Student: A tryptophan sits in a strand near the end of Sm protein F, flanked by leucine and valine. What does a binder need to fit this target?

The target: MSFVPLNPRPMLQSLINEDVLVRLKWGQTEYKGRLVSVDSYMNLQLSGTEEFIDGKSTGSLGEVLIRCNNVLWVSAYKNVEMKDVHMEES

The starting minibinder: SPKNIKPLGGVEVKRPDGSKTIIPPGFVVTKKITEKEAIKKIKKIQKKVIKDQPDLKEVKDYIINLFISQFRELKKELEN

Backbone model:
Amino acid sequence: MSFVPLNPRPMLQSLINEDVLVRLKWGQTEYKGRLVSVDSYMNLQLSGTEEFIDGKSTGSLGEVLIRCNNVLWVSAYKNVEMKDVHMEES
Amino acid sequence: SPKNIKPLGGVEVKRPDGSKTIIPPGFVVTKKITEKEAIKKIKKIQKKVIKDQPDLKEVKDYIINLFISQFRELKKELEN
């Protein structure tokens, strides 16, 4: 685990056009979508956005503007493929 | 104007699997906010972050101190 104590606007701008997961401060709400833009106060614009409440999809919202004061964290959702085989045994 | 409000920097956490998480400070620095108020906001936000991402618990104080350090620098800039 490494830490980069940097200006967050350039860090978020590096995620433009990537799939992100945005967690809000309230409501156990997450948005998964493509990061389209970031302004100087870290307000976020997402496209192709799906809303999740308590981990359950509640629907697609398309284009969403997320005010910076609502954001708890942003993660780049990156599928690191080792293998895609899954098995369940009963 | 830019002179009246200064956005705090965030913290980027890189994990060995290549994932990145960016934790914004959750507030901006103004001439009116006190250090006591800023520390309270920082700690409240980090408690929520750790609830969602428990592996950050072991570095909580380091992250909090990074935000406090940034706050002190930006307050100093606002006094100029």

Tutor: We can compare mutants with the best design so far, the reference. All structures and binding effects here come from computation, not measurement. Replacements are always in the binder, and the residues they touch are the target's.

Student: The starting design has no reliable placement, so no contacts can be assigned. What does Q53K do in a loop?

Tutor: It comes out behind in the prediction. The added positive charge leaves the placement uncertain.

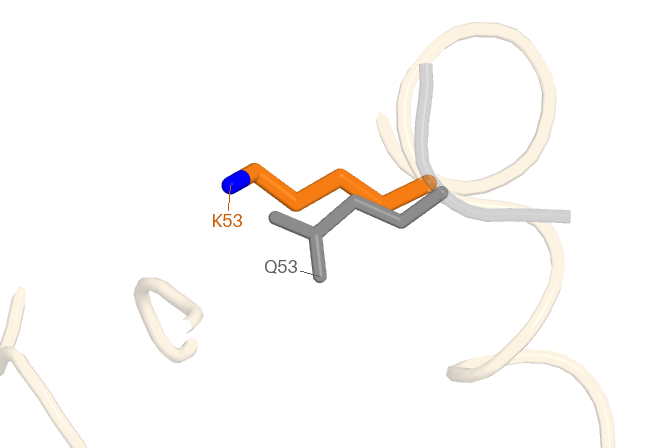
Q53K with no target residue nearby; close-ups show old side chains in gray, new ones in orange and target residues in blue. The close-ups each come from a single predicted structure, whose polar contacts are dashed; only those that persist from model to model count as bonds in the text.

Student: And G26L in a loop, with V49A and L56D in the helices?

Tutor: Predicted affinity is lower. There is still no dependable interface to explain why.

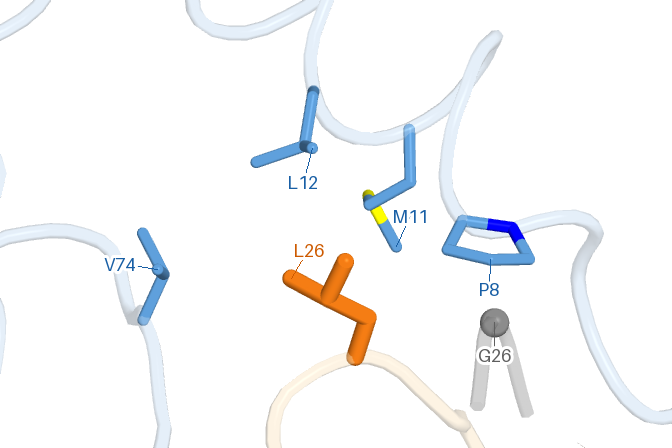
G26L near target P8, M11, L12 and V74.

Student: What about L56E alone, in the second helix?

Tutor: This mutant is predicted to bind more weakly, and its position remains unresolved.

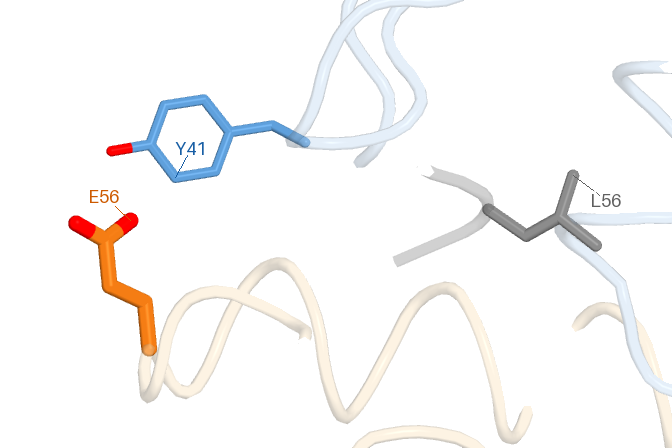
L56E near target Y41.

Student: Suppose the strands take E12L and T21I, and a loop takes V28D.

Tutor: The prediction puts that behind too, with no trustworthy contacts to interpret.

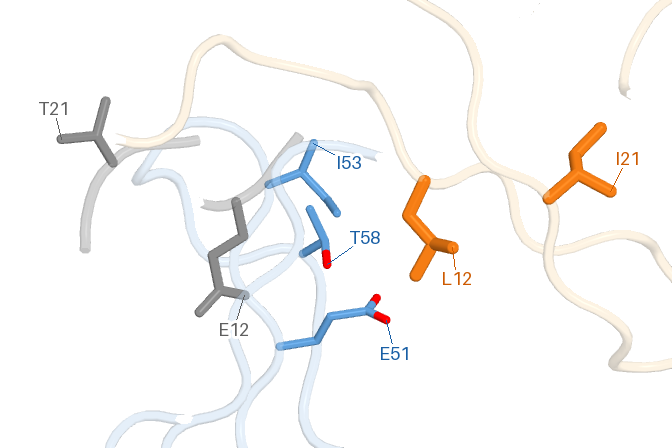
E12L and T21I with target E51, I53 and T58.

Student: What happens with P24Y, in the second strand?

Tutor: Predicted affinity is far higher, and this becomes the reference. A defined complex appears: Y24 nestles against target M42, C68, V71 and V74, hydrogen-bonds to the M42 backbone, and pairs its own backbone with L72. Proline lacks an amide hydrogen, so tyrosine probably helps strand pairing while also filling a hydrophobic pocket.

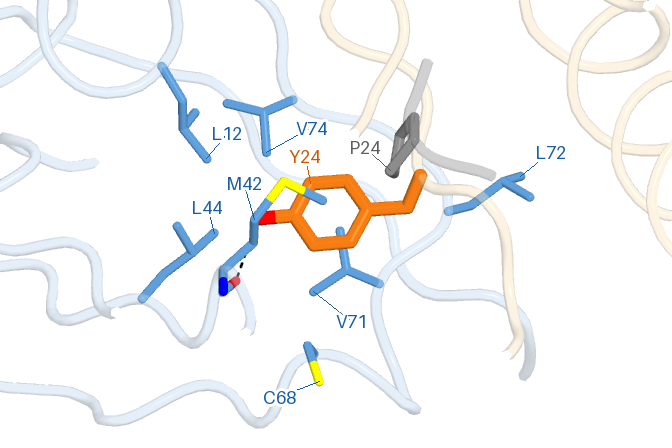
P24Y among target M42, C68, V71, L72 and V74.

Student: Binder I22 touches target L12 and L15 and pairs with V74, K48 lies against L72, and L74 has no lasting contact. What of I22R, K48F and L74G?

Tutor: They come out far behind in the prediction, and the defined pose is lost. Arginine among leucines is a plausible cause, though glycine could also weaken the helix.

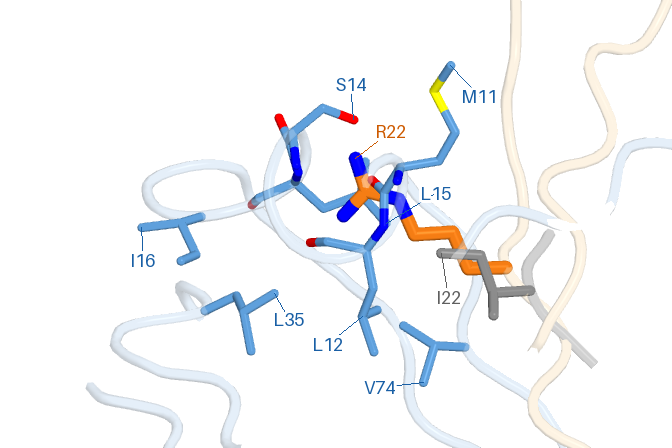
I22R near target M11, L12, L15 and V74.

Student: Binder G10 grazes target P8 and M42, while E12 pairs with L6 and touches L6 and M11. How do G10P and E12D fare?

Tutor: The mutant is predicted to bind far more weakly. P10 meets M42, but D12 keeps only M11. Proline may distort the approach to the strand, though neither replacement is isolated.

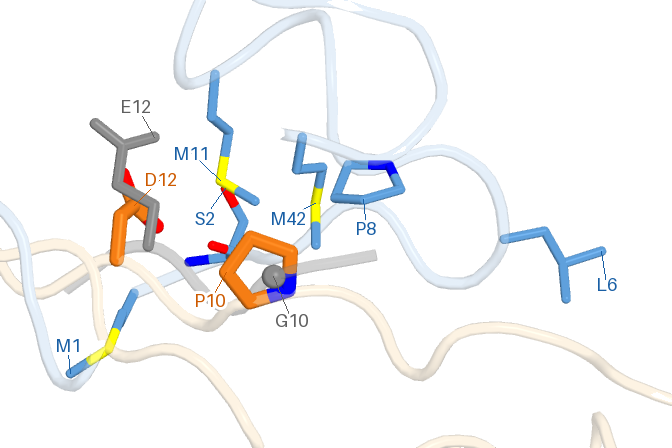
G10P and E12D with target L6, P8, M11 and M42.

Student: In the second helix, E58 rests against target M1. What about E58F?

Tutor: Predicted affinity is about the same, so the reference stays. The ring finds no consistent partner, suggesting the M1 contact matters little.

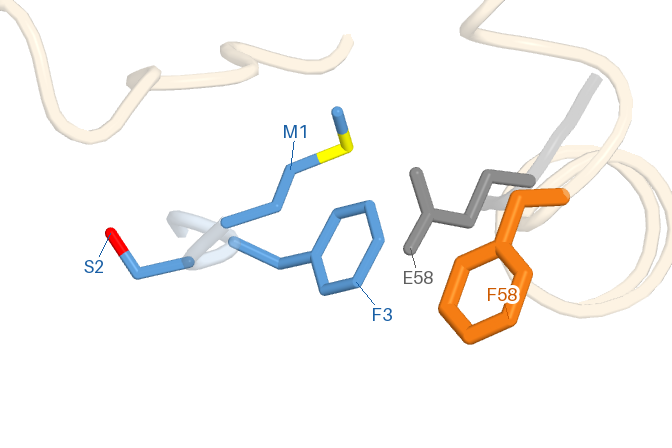
E58F near target M1, S2 and F3.

Student: And V13M with D17Y? Binder V13 touches target F3, while loop residue D17 has no regular partner.

Tutor: The pair falls far behind in the prediction, with no reliable placement. Branched valine may suit the strand better than methionine, but D17Y could also be responsible.

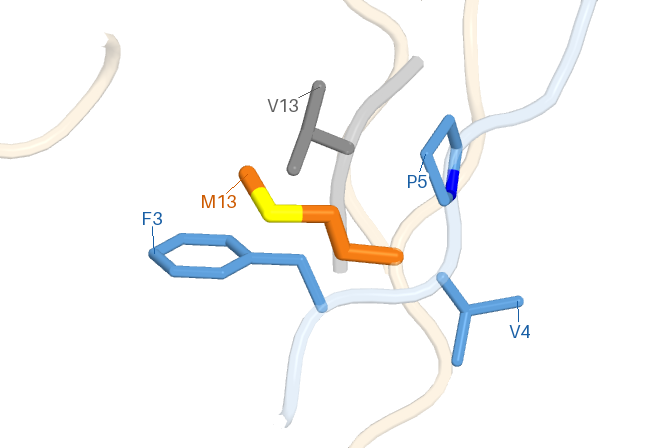
V13M near target F3, V4 and P5.

Student: Binder G9 brushes target M42, L56 touches F3, and L66 touches P5. What do G9K, L56D and L66I do?

Tutor: Predicted binding is far weaker, and the pose becomes uncertain. Aspartate is probably a poor neighbour for F3's ring, but the three effects cannot be separated.

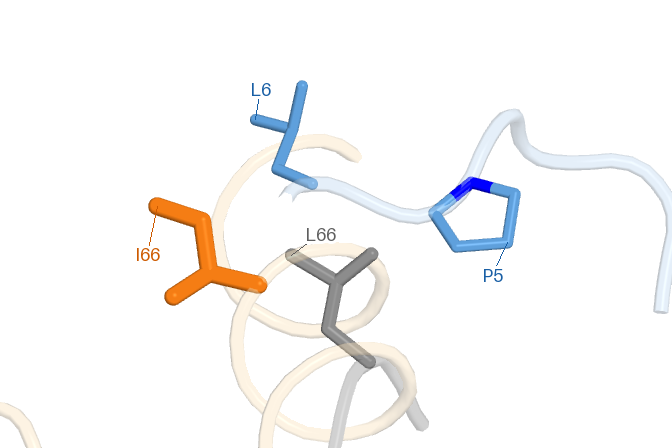
L66I near target P5 and L6.

Student: Loop residue L8 just reaches target M42, and L74 holds no contact. What about L8M with L74D?

Tutor: This comes out ahead in the prediction and becomes the reference. M8 still only skims M42, whereas D74 forms a salt bridge with target R9. Binder Q70 also gains a backbone hydrogen bond to R9, and E12 a hydrogen bond to N7. The charge pairing is the likelier explanation, though it is not isolated.

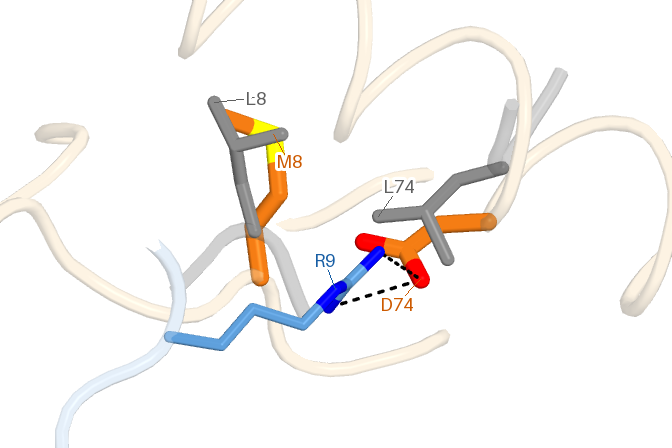
L8M and L74D with target R9.

Student: Binder P25 lightly touches target M42, and V59 grazes F3, V4 and L6. How do P25N and V59E compare?

Tutor: Predicted affinity drops a long way, and no dependable pose remains. Loosening the loop beside Y24 or putting charge near hydrophobic residues could each explain it.

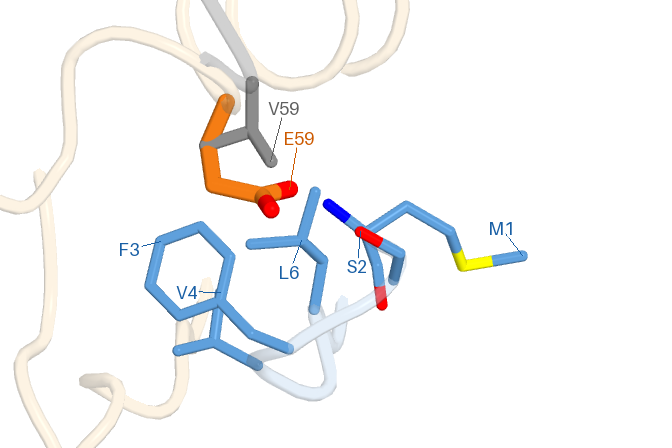
V59E near target F3, V4 and L6.

Student: Binder E12 now bonds to target N7 and touches P10, K20 pairs with A76, and I45 contacts K25 and L72. What of E12D, K20N and I45F?

Tutor: The mutant is predicted to bind more tightly and is carried forward. The pose shifts: D12 pairs with target L6 and touches P8 and M11, while binder K14 switches its pairing from P5 to V4. N20 rests on M11, and F45 adds contact with W26. The new strand alignment and aromatic packing may both help. E12D was also in a mutant predicted to be weaker, so context seems to matter.

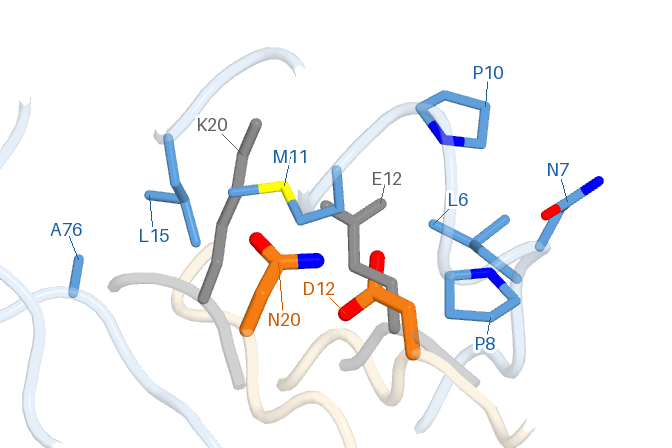
E12D and K20N with target L6, N7, P8, M11 and A76.

Student: Binder Y24 sits among target M42, C68, V71, L72 and V74, bonded to the M42 backbone. What does Y24F do?

Tutor: It lands far behind in the prediction. F24 keeps the L72 pairing and picks up P8, but loses the M42 hydrogen bond and the C68 and V74 contacts. The first strand also slips along the target. Only a hydroxyl is removed, so that group probably anchors the ring.

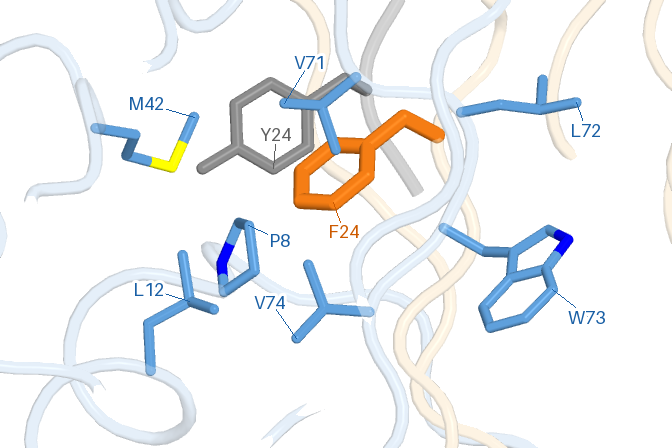
Y24F among target P8, M42, V71, L72 and V74.

Student: With V13 against target F3, and F27 only brushing N69, what about V13H and F27Y?

Tutor: Binding is predicted to be far weaker, with no clear placement. Both mutants that replace V13 lose the pose, hinting that valine matters, but each carries another change.

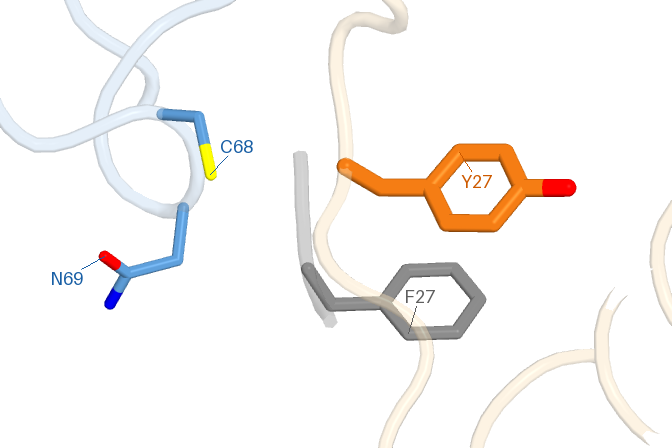
F27Y near target C68 and N69.

Student: Binder N20 touches target M11. What if N20K restores the lysine?

Tutor: Predicted affinity is far lower. K20 still touches M11, yet the first strand loses its pairing with target V4 and L6 and its P5 contact. Asparagine apparently supports this alignment, although the local contacts do not show how.

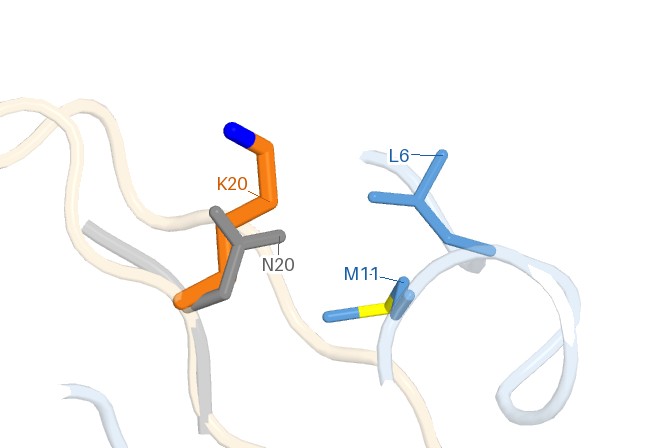
N20K near target L6 and M11.

Student: Binder D12 pairs with target L6, Y24 fills its pocket, and F27 skims N69. How about D12Y, Y24L and F27L?

Tutor: The prediction places them far behind. The pose shifts, Y12 pairs with target V4 instead, and L27 has no lasting partner. L24 retains the L72 pairing but packs against only P8 and V71. Losing the M42 bond may again contribute.

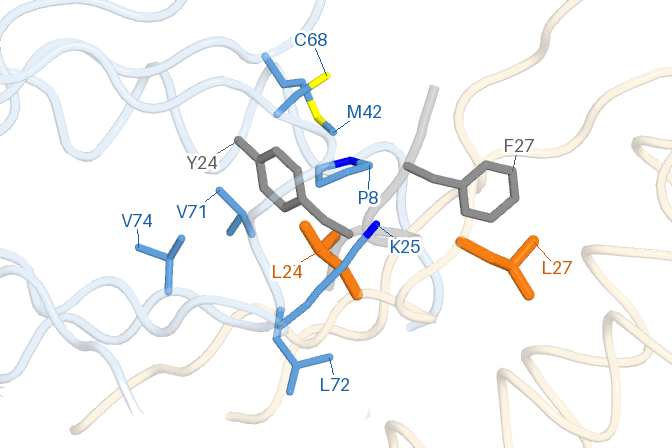
Y24L and F27L with target P8, M42, C68, V71 and L72.

Student: Binder S1 grazes target Y41, D12 lies along L6, P8 and M11, and V28 brushes C68 and N69. What do S1G, D12K and V28I give?

Tutor: That mutant is predicted to bind far more weakly. G1 and I28 hold no contacts, and K12 touches L6 and M11 without backbone pairing. The pose moves and binder K14 lets go of V4. New contacts, including binder Q53 with target W73, apparently do not make up for the disrupted strand.

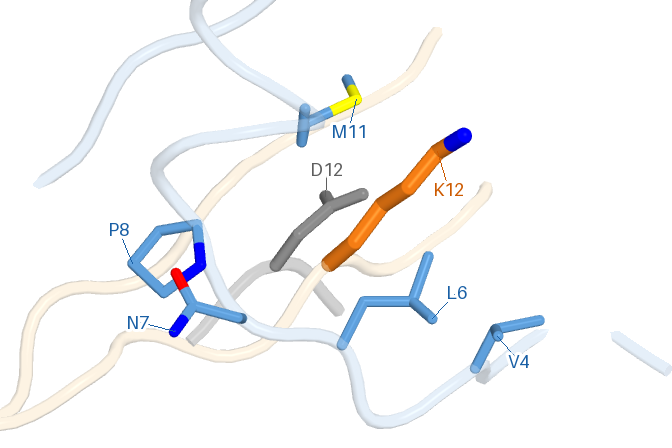
D12K near target V4, L6, P8 and M11.

Student: Which design is best overall, and what does this target want?

Tutor: The best carries L8M, E12D, K20N, P24Y, I45F and L74D. It has a confidently modelled interface and is predicted to bind far more tightly than the start.

Its sequence: SPKNIKPMGGVDVKRPDGSNTIIYPGFVVTKKITEKEAIKKIKKFQKKVIKDQPDLKEVKDYIINLFISQFREDKKELEN

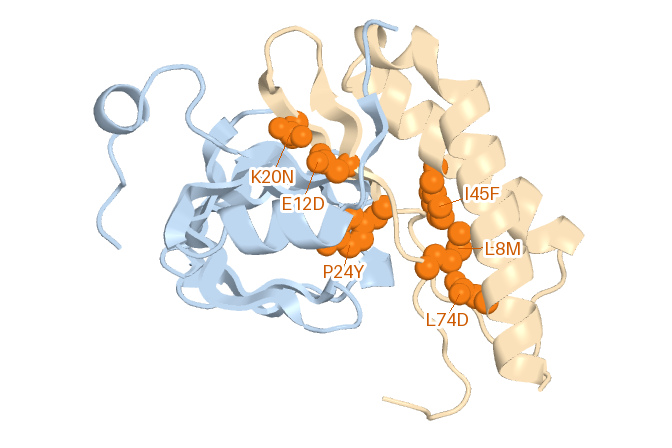
The final complex, with the target pale blue, the binder pale orange and side chains that differ from the start as orange spheres.

Tutor: The predictions favor strand pairing on two fronts: binder 22 and 24 with target V74 and L72, and binder 12 and 14 with target L6 and V4. The clearest side-chain preferences are tyrosine at 24, reaching the M42 backbone, and asparagine over lysine at 20.

Less certainly, they favor a short aspartate at 12 and hydrophobic residues elsewhere: I22 against target M11 and L12, F45 against W26 and L72, and V13, L56 and V59 around F3. Binder D52 pairs its charge with target R23 and hydrogen-bonds to W73, though no mutant tests it. D74 is retained, but its bridge to target R9 is absent from the final model.

The changes to avoid, on these predictions, are removing Y24's hydroxyl, disturbing the first strand's alignment and, probably, putting charge into the hydrophobic contacts.